The starting design is an antibody Fv that sits across several loops and strands of a bacterial PemK/MazF family toxin, from a type II toxin-antitoxin system.

Target: MTNYNPGDIVLAPFPFSDLKTKKLRPVLVLANIVFDKKRRLYPVAMVTSQIDSGFIEGDTLLEDWEKSGLLYPSKVRLGKLVTIEHEIIVKKIGTLSSNDSINISRSLKKIFQSWL

Starting design: VH: EVQLVESGGGLVQPGGSLRLSCAASGFTFRNYWMSWVRQAPGKGLEWVANIGPSGSYTYYLDSLKGRFTISRDNAKNSLYLQMNSLRAEDTAVYYCARTFDDYEEEEPPWGQGTLVTVSS VL: DIQMTQSPSSLSASVGDRVTITCRASQGNSQGDAWYQQKPGKAPKLLLYATSYLQSGVPSRFSGSGSGTDFTLTISSLQPEDFATYYCQQIYGGLITFGQGTKVEIK

A model of the two together, with the target as the first chain:
């Protein structure tokens, strides 16, 4: 059983506004948190191809989206976070490039600067 | 209600030009990728072009590059296809469609199509 | 460009039959394929995405499977309303490709 790592892009069910309908969508794994010896938690951020859907703090364009397994030009919305368990992740579709990882790291530091 | 309505089809001679339009309503048009898809009589579906929400990203079927141009006007909620140097094999029904992506709960809408006939 | 090859081109089946349609892509993407249904004179309707996930409102008799470049659509018990042409689809770097279609006819 392979664990997921920070920087992985995976497909997972993500709730829509009606809270009853879930659809598979790409999400970015931000961390791998050991819950106990057998279970892991993954804080994830929303990935979206709606790159002109308005700015919120933490939105980060992915320059190498295609190499990361995404189908369209995309951004990560670091203001849209959810923690998920390993078992609901359907599969890994790619990994951030080094350049995109640097940009994500900068955006995370800015968002959480009051705690760091 | 979500609607996509194509217009601008018709009969044109080989070598001619046509501009297709698609009027969108019932959704926030500027947020979505949009596509043109065509279907020749009795034939299968063929994707023609895809355009990003701002219009800055465009993708084309390789064989149509240089002849066809997709564009959009977000202020008018309109999608366009400029078709130049038309050939008989371009004869098809042309559909306007919201491009499928993984973020949508609803079925991506399609228009009813507009017929383009390229014939002498 | 990417090529999608469907098999068979057409088939005839009776109500209640299990129907299987296959699709092979010239290269895979990491997210799999989609399947569309088109009835005469109508725009296509999305059935499945990400290989095996049903679009909202699609009956559970439709299912999908596959990996890499090989994909399958299955109708477990064919109904009269399932007479249609079926298309597989893939997306690669903003480019979209359909298979050539499979016509399903009722005997």
């Amino acid at each position: 059983m392979t664990n997921y790592n920070p920087g992985d892009i995976v497909l997972a069910p993500f709730p829509f506004s009606d809270l009853k309908t879930k659809k598979l969508r790409p999400v970015l794994v931000l961390a791998n948190i050991v819950f106990d010896k057998k279970r892991r938690l993954y804080p994830v951020a929303m990935v979206t191809s709606q790159i002109d859907s308005g700015f919120i703090e933490g939105d980060t364009l992915l320059e190498d989206w295609e190499k990361s397994g995404l189908l369209y030009p995309s951004k990560v919305r670091l203001g849209k976070l959810v923690t998920i368990e390993h078992e609901i992740i359907v599969k890994k579709i790619g990994t951030l490039s080094s350049n995109d990882s640097i940009n994500i790291s900068r955006s995370l530091k800015k968002i959480f600067q009051s705690w760091l | 209600e979500v609607q996509l309505v194509e217009s601008g089809g018709g009969l044109v001679q080989p070598g001619g030009s046509l501009r297709l339009s698609c009027a969108a309503s019932g959704f926030t048009f500027r947020n979505y990728w949009m596509s043109w898809v065509r279907q020749a009589p009795g034939k299968g579906l063929e994707w023609v072009a895809n355009i990003g929400p701002s219009g800055s990203y465009t993708y084309y079927l390789d064989s149509l590059k240089g002849r066809f141009t997709i564009s959009r006007d977000n202020a008018k909620n309109s999608l366009y296809l400029q078709m130049n140097s038309l050939r008989a094999e371009d004869t098809a029904v042309y559909y306007c469609a919201r491009t499928f992506d993984d973020y949508e709960e609803e079925e991506p809408p399609w228009g009813q199509g507009t017929l383009v006939t390229v014939s002498s | 460009d990417i090529q999608m090859t469907q098999s068979p081109s057409s088939l005839s089946a009776s109500v209640g039959d299990r129907v299987t349609i296959t699709c092979r892509a010239s290269q895979g993407n990491s997210q799999g394929d989609a399947w569309y249904q088109q009835k005469p004179g109508k725009a296509p309707k999305l059935l499945l995405y990400a290989t095996s996930y049903l679009q909202s409102g699609v009956p559970s008799r439709f299912s999908g499977s596959g990996s890499g470049t090989d994909f399958t659509l299955t109708i477990s018990s064919l109904q009269p309303e399932d007479f249609a042409t079926y298309y597989c689809q893939q997306i690669y770097g903003g480019l979209i490709t359909f298979g050539q279609g499979t016509k399903v006819e009722i005997k």

Binder residues are marked HC (heavy chain) or LC (light chain) and numbered sequentially along each chain; unmarked residues are the target's. HC W33 and LC I91 lie against Y72, CDR-H2 meets D52, and CDR-H3 reaches along K23 to P26. LC Q31 rests on L11, L71 and I93. All structures and binding effects here come from computation, not measurement.

## Mutant 1

Here D to L at HC position 102, with I to Y at LC position 91, sharply lowers predicted binding. In the parent, HC D102 touches P26 and LC I91 fits against L71 and Y72. The mutant cannot be placed reliably, so lost polarity and crowding by tyrosine are only guesses.

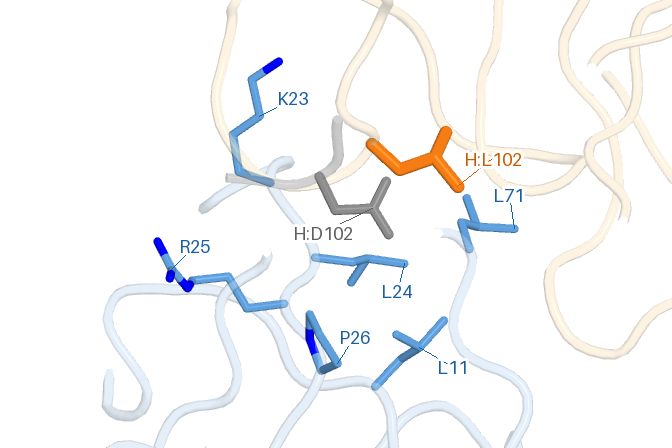
D to L at HC position 102 near R25 and P26, with the old side chain gray, the new orange and target residues blue. Each close-up shows one of several predicted models, with close polar atoms joined by dashes; the text follows the consensus of the predictions, so the two can differ.

## Mutant 2

The edits are P to D at HC position 53 and S to G at HC position 54, and the predicted verdict is stabilizing. Where proline only leaned on D52, aspartate hydrogen-bonds to the backbone of I51, D52 and S53, which may outweigh the repulsion between neighbouring acids. Glycine gives up serine's side-chain bond to D52 but keeps the backbone one. Both edits carry forward.

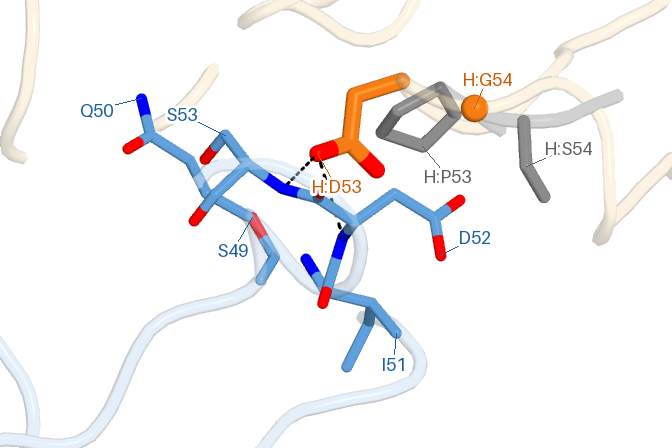
P to D at HC position 53 and S to G at 54, beside S49 through S53.

## Mutant 3

Relative to the parent, F to Y at HC position 100 and Y to W at HC position 103 leave predicted binding about the same. HC 100 loses its backbone bond to Y72, and tryptophan keeps R25 but leaves P26 and T48. New packing of HC W33 against S49 may compensate. The parent stays.

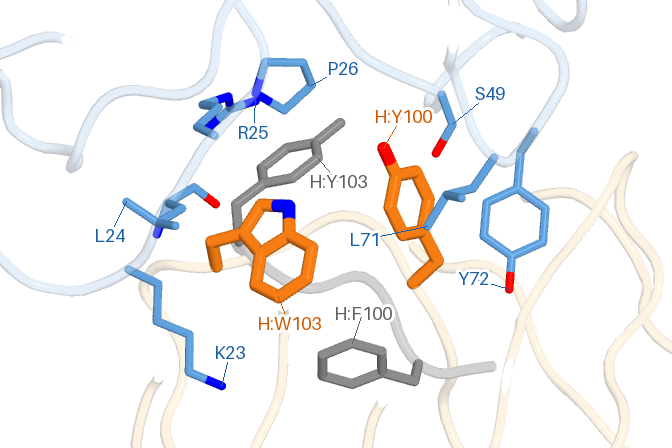
F to Y at HC position 100 and Y to W at 103, near R25 and Y72.

## Mutant 4

Here N to A at HC position 31 and E to G at HC position 106 keep modelled binding steady. HC 31 bonds to Q50 through its backbone, which alanine preserves, and HC 106 has no lasting target contact either way. Neither edit is kept.

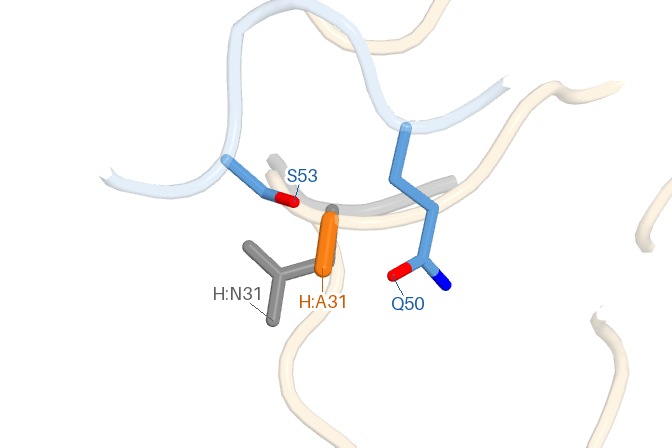
N to A at HC position 31, near Q50 and S53.

## Mutant 5

For S to T at HC position 56 with Y to F at HC position 103, the computed verdict is neutral. Threonine retains a hydroxyl and the bond to D52. Phenylalanine stays on R25, trading P26 and T48 for M46, so tyrosine's hydroxyl looks dispensable. The parent stands.

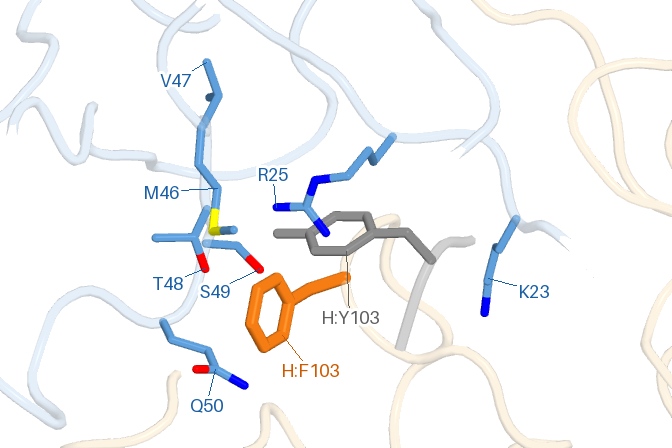
Y to F at HC position 103, near R25, M46 and T48.

## Mutant 6

Against the parent, W to F at HC position 33 and D to N at HC position 53 make the predicted interaction far weaker. No dependable structure emerges. Phenylalanine lacks the indole NH that bonded to the S49 backbone, and asparagine alters the carboxylate holding I51 through S53. Either could be responsible, and both are dropped.

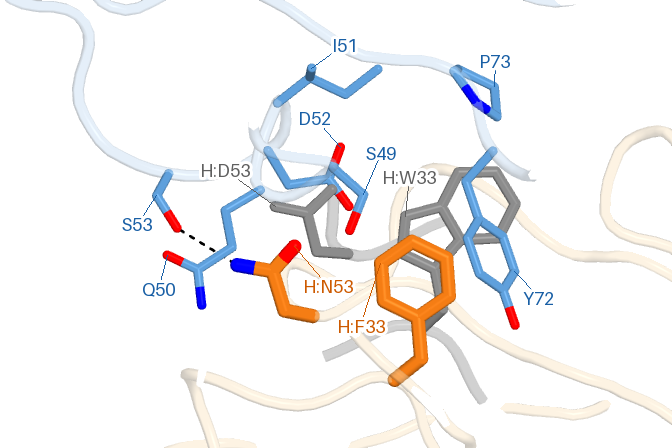
W to F at HC position 33 and D to N at 53, near S49, D52 and Y72.

## Mutant 7

Here G to K at HC position 54 and E to N at HC position 104 greatly lower expected binding. Lysine rests on D52 without glycine's backbone bond, and HC D101 loses its bond to S49. HC 104 only grazes the target before and after, so I suspect the bulky lysine, though it isn't tested alone. Neither is kept.

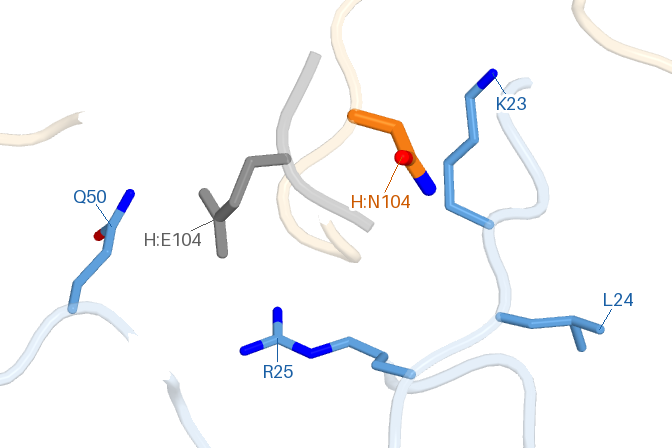
E to N at HC position 104, near K23 and R25.

## Mutant 8

This mutant pairs Y to F at HC position 103 with G to F at LC position 93, and is predicted to be neutral. HC F103 trades the old packing for Q50 and a backbone bond to R25. LC F93 covers W65 and E66, which glycine hardly reached. HC N31 gains a bond to S53 while HC D101 loses its bond to S49, perhaps an even exchange. The parent remains.

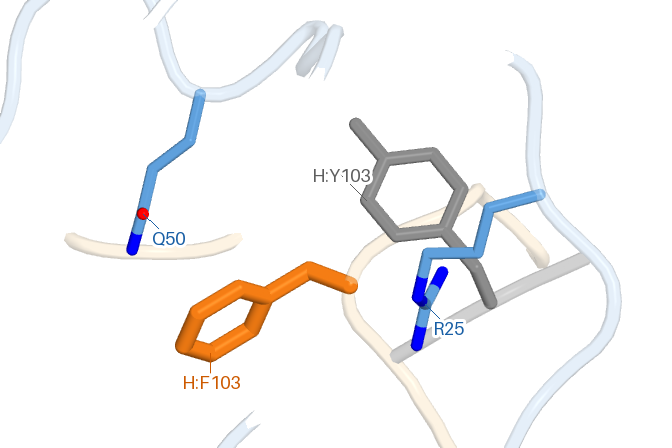
Y to F at HC position 103 near R25 and Q50, with the old binder laid onto the new pose.

## Mutant 9

Relative to the parent, D to T at HC position 101 and S to A at LC position 30 strengthen the predicted interaction. Threonine gives up the S49 bond but packs against Y72 and bonds to K23 through its backbone; a partly nonpolar side chain plausibly suits that ring better. Alanine loses a hydrogen bond to I93 but still touches it. The HC N31 side chain also engages Q50 and S53. This becomes the parent.

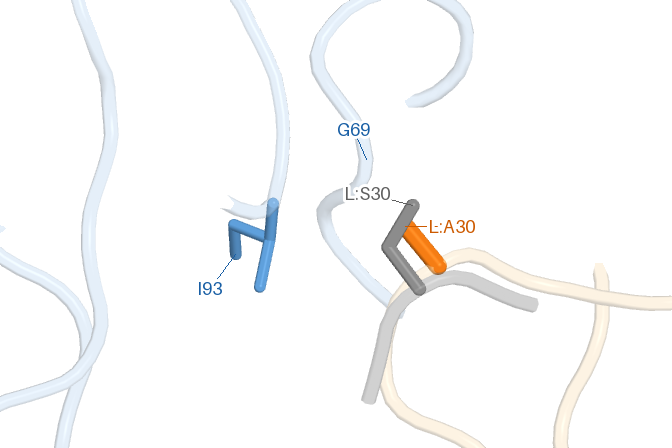
S to A at LC position 30, near G69 and I93.

## Mutant 10

Here Y to F at LC position 53 and G to D at LC position 93 hold computed binding level. Phenylalanine extends the L24 contact to K22 and K23, and aspartate settles against E66. The added contact brings no evident benefit, and neither edit is retained.

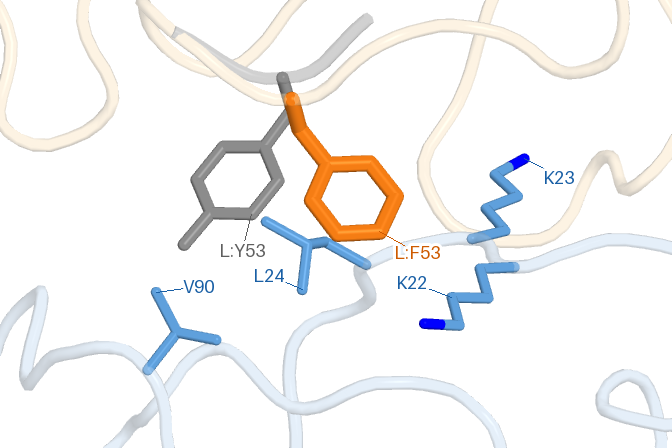
Y to F at LC position 53, near K22, K23 and L24.

## Mutant 11

The edits are D to H at HC position 53 and G to N at HC position 54, and the prediction is strongly destabilizing. Histidine finds the S49 backbone but abandons the bonds to D52 and S53. Asparagine loses glycine's backbone bond to D52, and HC N31 releases Q50 and S53. That unravelled network probably explains the drop. Both edits are discarded.

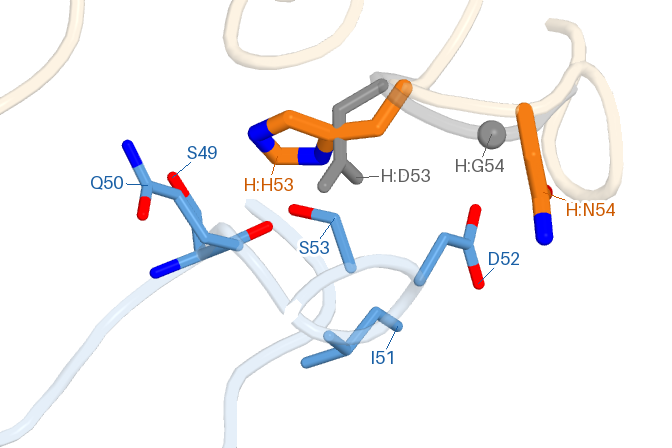
D to H at HC position 53 and G to N at 54, beside S49 through S53.

## Mutant 12

Compared with the parent, Y to I at LC position 49 and Y to H at LC position 92 make modelled binding neither stronger nor weaker. Isoleucine still touches L24 but loses K23 and the bond to the L24 backbone. Histidine, like tyrosine, merely brushes E66. A new salt bridge from HC D102 to R25 may offset the losses. The parent stays.

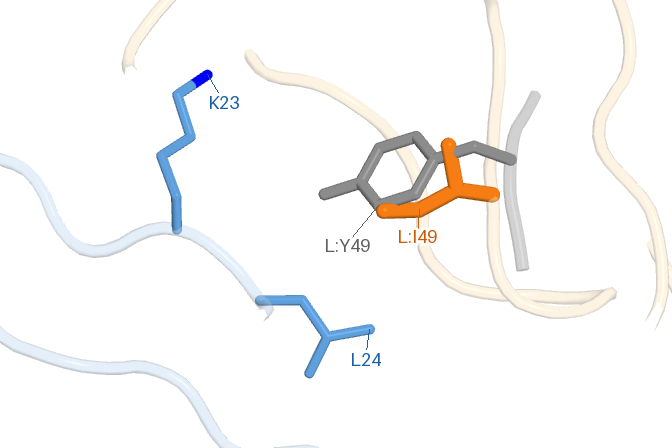
Y to I at LC position 49, near K23 and L24.

## Mutant 13

Here D to H at HC position 53 and N to I at LC position 29 lower predicted binding severely. The pose is too uncertain to read. LC N29 scarcely met L71, whereas HC D53 held D52 and S53, so suspicion falls on losing the aspartate again. Neither edit survives.

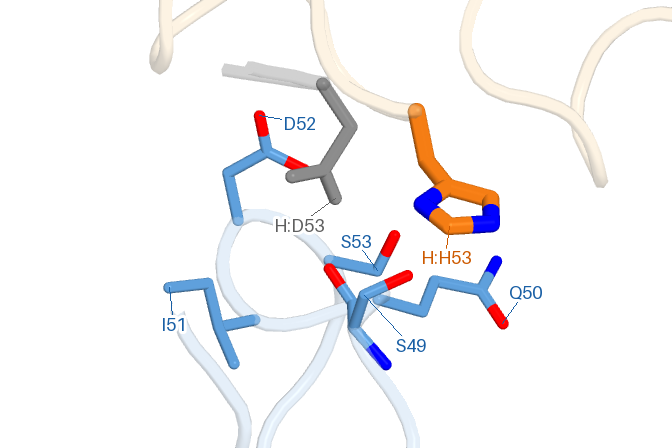
D to H at HC position 53, near Q50, D52 and S53.

## Mutant 14

For Y to L at HC position 103 with I to T at LC position 91, the computed verdict is stabilizing. Leucine keeps Q50 and leaves S49, perhaps making room for HC D102, which gains a salt bridge to R25. Threonine preserves isoleucine's packing against L71 and Y72 and adds a hydrogen bond to Y72. Either edit could carry the gain, and both go forward.

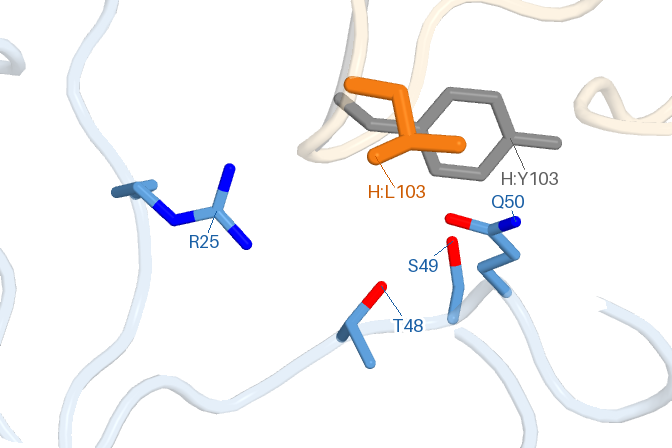
Y to L at HC position 103, near R25, S49 and Q50.

## Mutant 15

Relative to the parent, D to Y at HC position 102 and Y to F at LC position 49 weaken the predicted interaction. HC Y102 still lies against P26, T48 and S49, but without the R25 salt bridge or S49 hydrogen bonds. LC F49 loses K23 and the bond to the L24 backbone. Packing apparently cannot replace these polar contacts, and the parent stands.

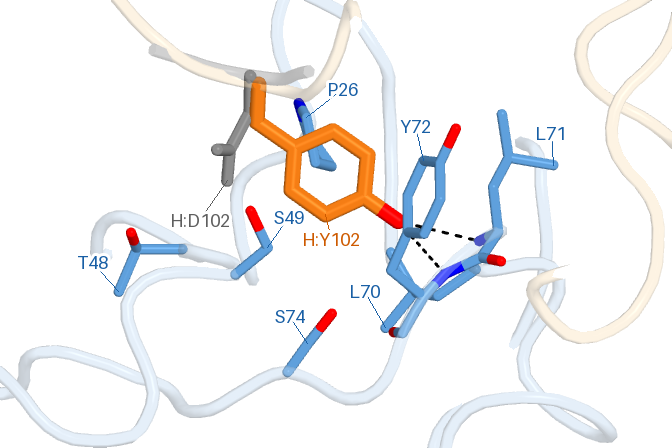
D to Y at HC position 102, near P26, T48 and S49.

## Mutant 16

Here G to S at HC position 52 and Y to K at LC position 92 raise predicted binding. Serine hydrogen-bonds to D52, where glycine had no stable contact. Lysine forms a salt bridge with E66, which tyrosine only skimmed. Each gives a target acid a partner, so both may contribute, and both are kept.

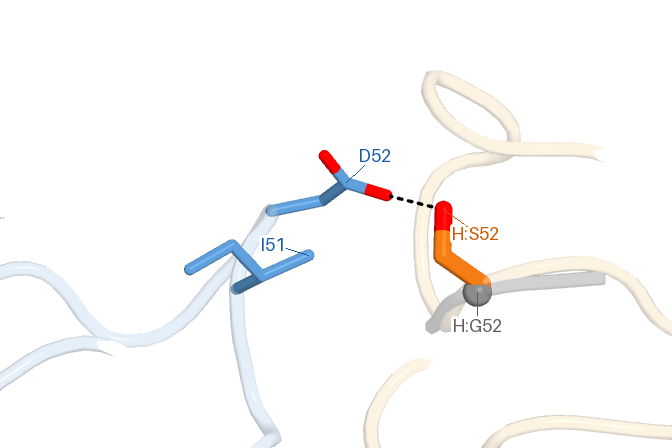
G to S at HC position 52, near I51 and D52.

## The resulting interface

Mutant 16 is the best design overall, with far better predicted binding than the start. It combines the edits of mutants 2, 9, 14 and 16.

Final design: VH: EVQLVESGGGLVQPGGSLRLSCAASGFTFRNYWMSWVRQAPGKGLEWVANISDGGSYTYYLDSLKGRFTISRDNAKNSLYLQMNSLRAEDTAVYYCARTFTDLEEEEPPWGQGTLVTVSS VL: DIQMTQSPSSLSASVGDRVTITCRASQGNAQGDAWYQQKPGKAPKLLLYATSYLQSGVPSRFSGSGSGTDFTLTISSLQPEDFATYYCQQTKGGLITFGQGTKVEIK

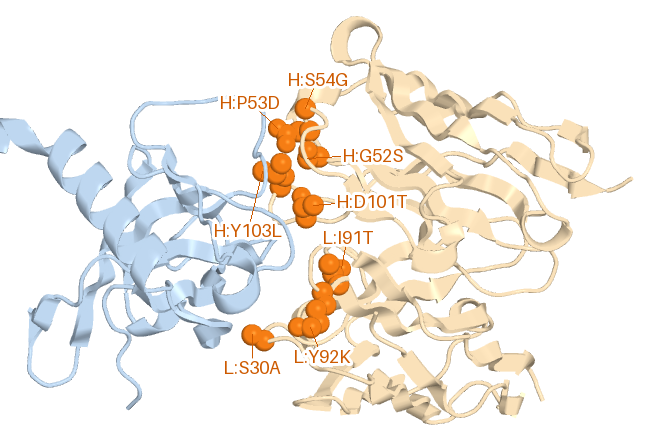
The whole final complex, target pale blue and binder pale orange, with side chains that differ from the start as orange spheres.

Since the edits came in pairs, preferences at single positions are inferences. The predictions favor small hydrogen-bonding residues around the target's S49 to S53 loop: serine at HC 52, aspartate at HC 53 despite nearby D52, glycine at HC 54 and a hydroxyl at HC 56. Around Y72 they favor HC W33, with compact threonines at HC 101 and LC 91. Charged target residues take complementary partners, HC D102 for R25 and LC K92 for E66. HC 103 needs no aromatic ring.

The predictions argue against replacing HC D53, enlarging HC G54 or making HC D102 hydrophobic, and more tentatively against shrinking HC W33 or putting a large ring at LC 91. Extra packing at LC 53 or LC 93 offers no clear computed advantage.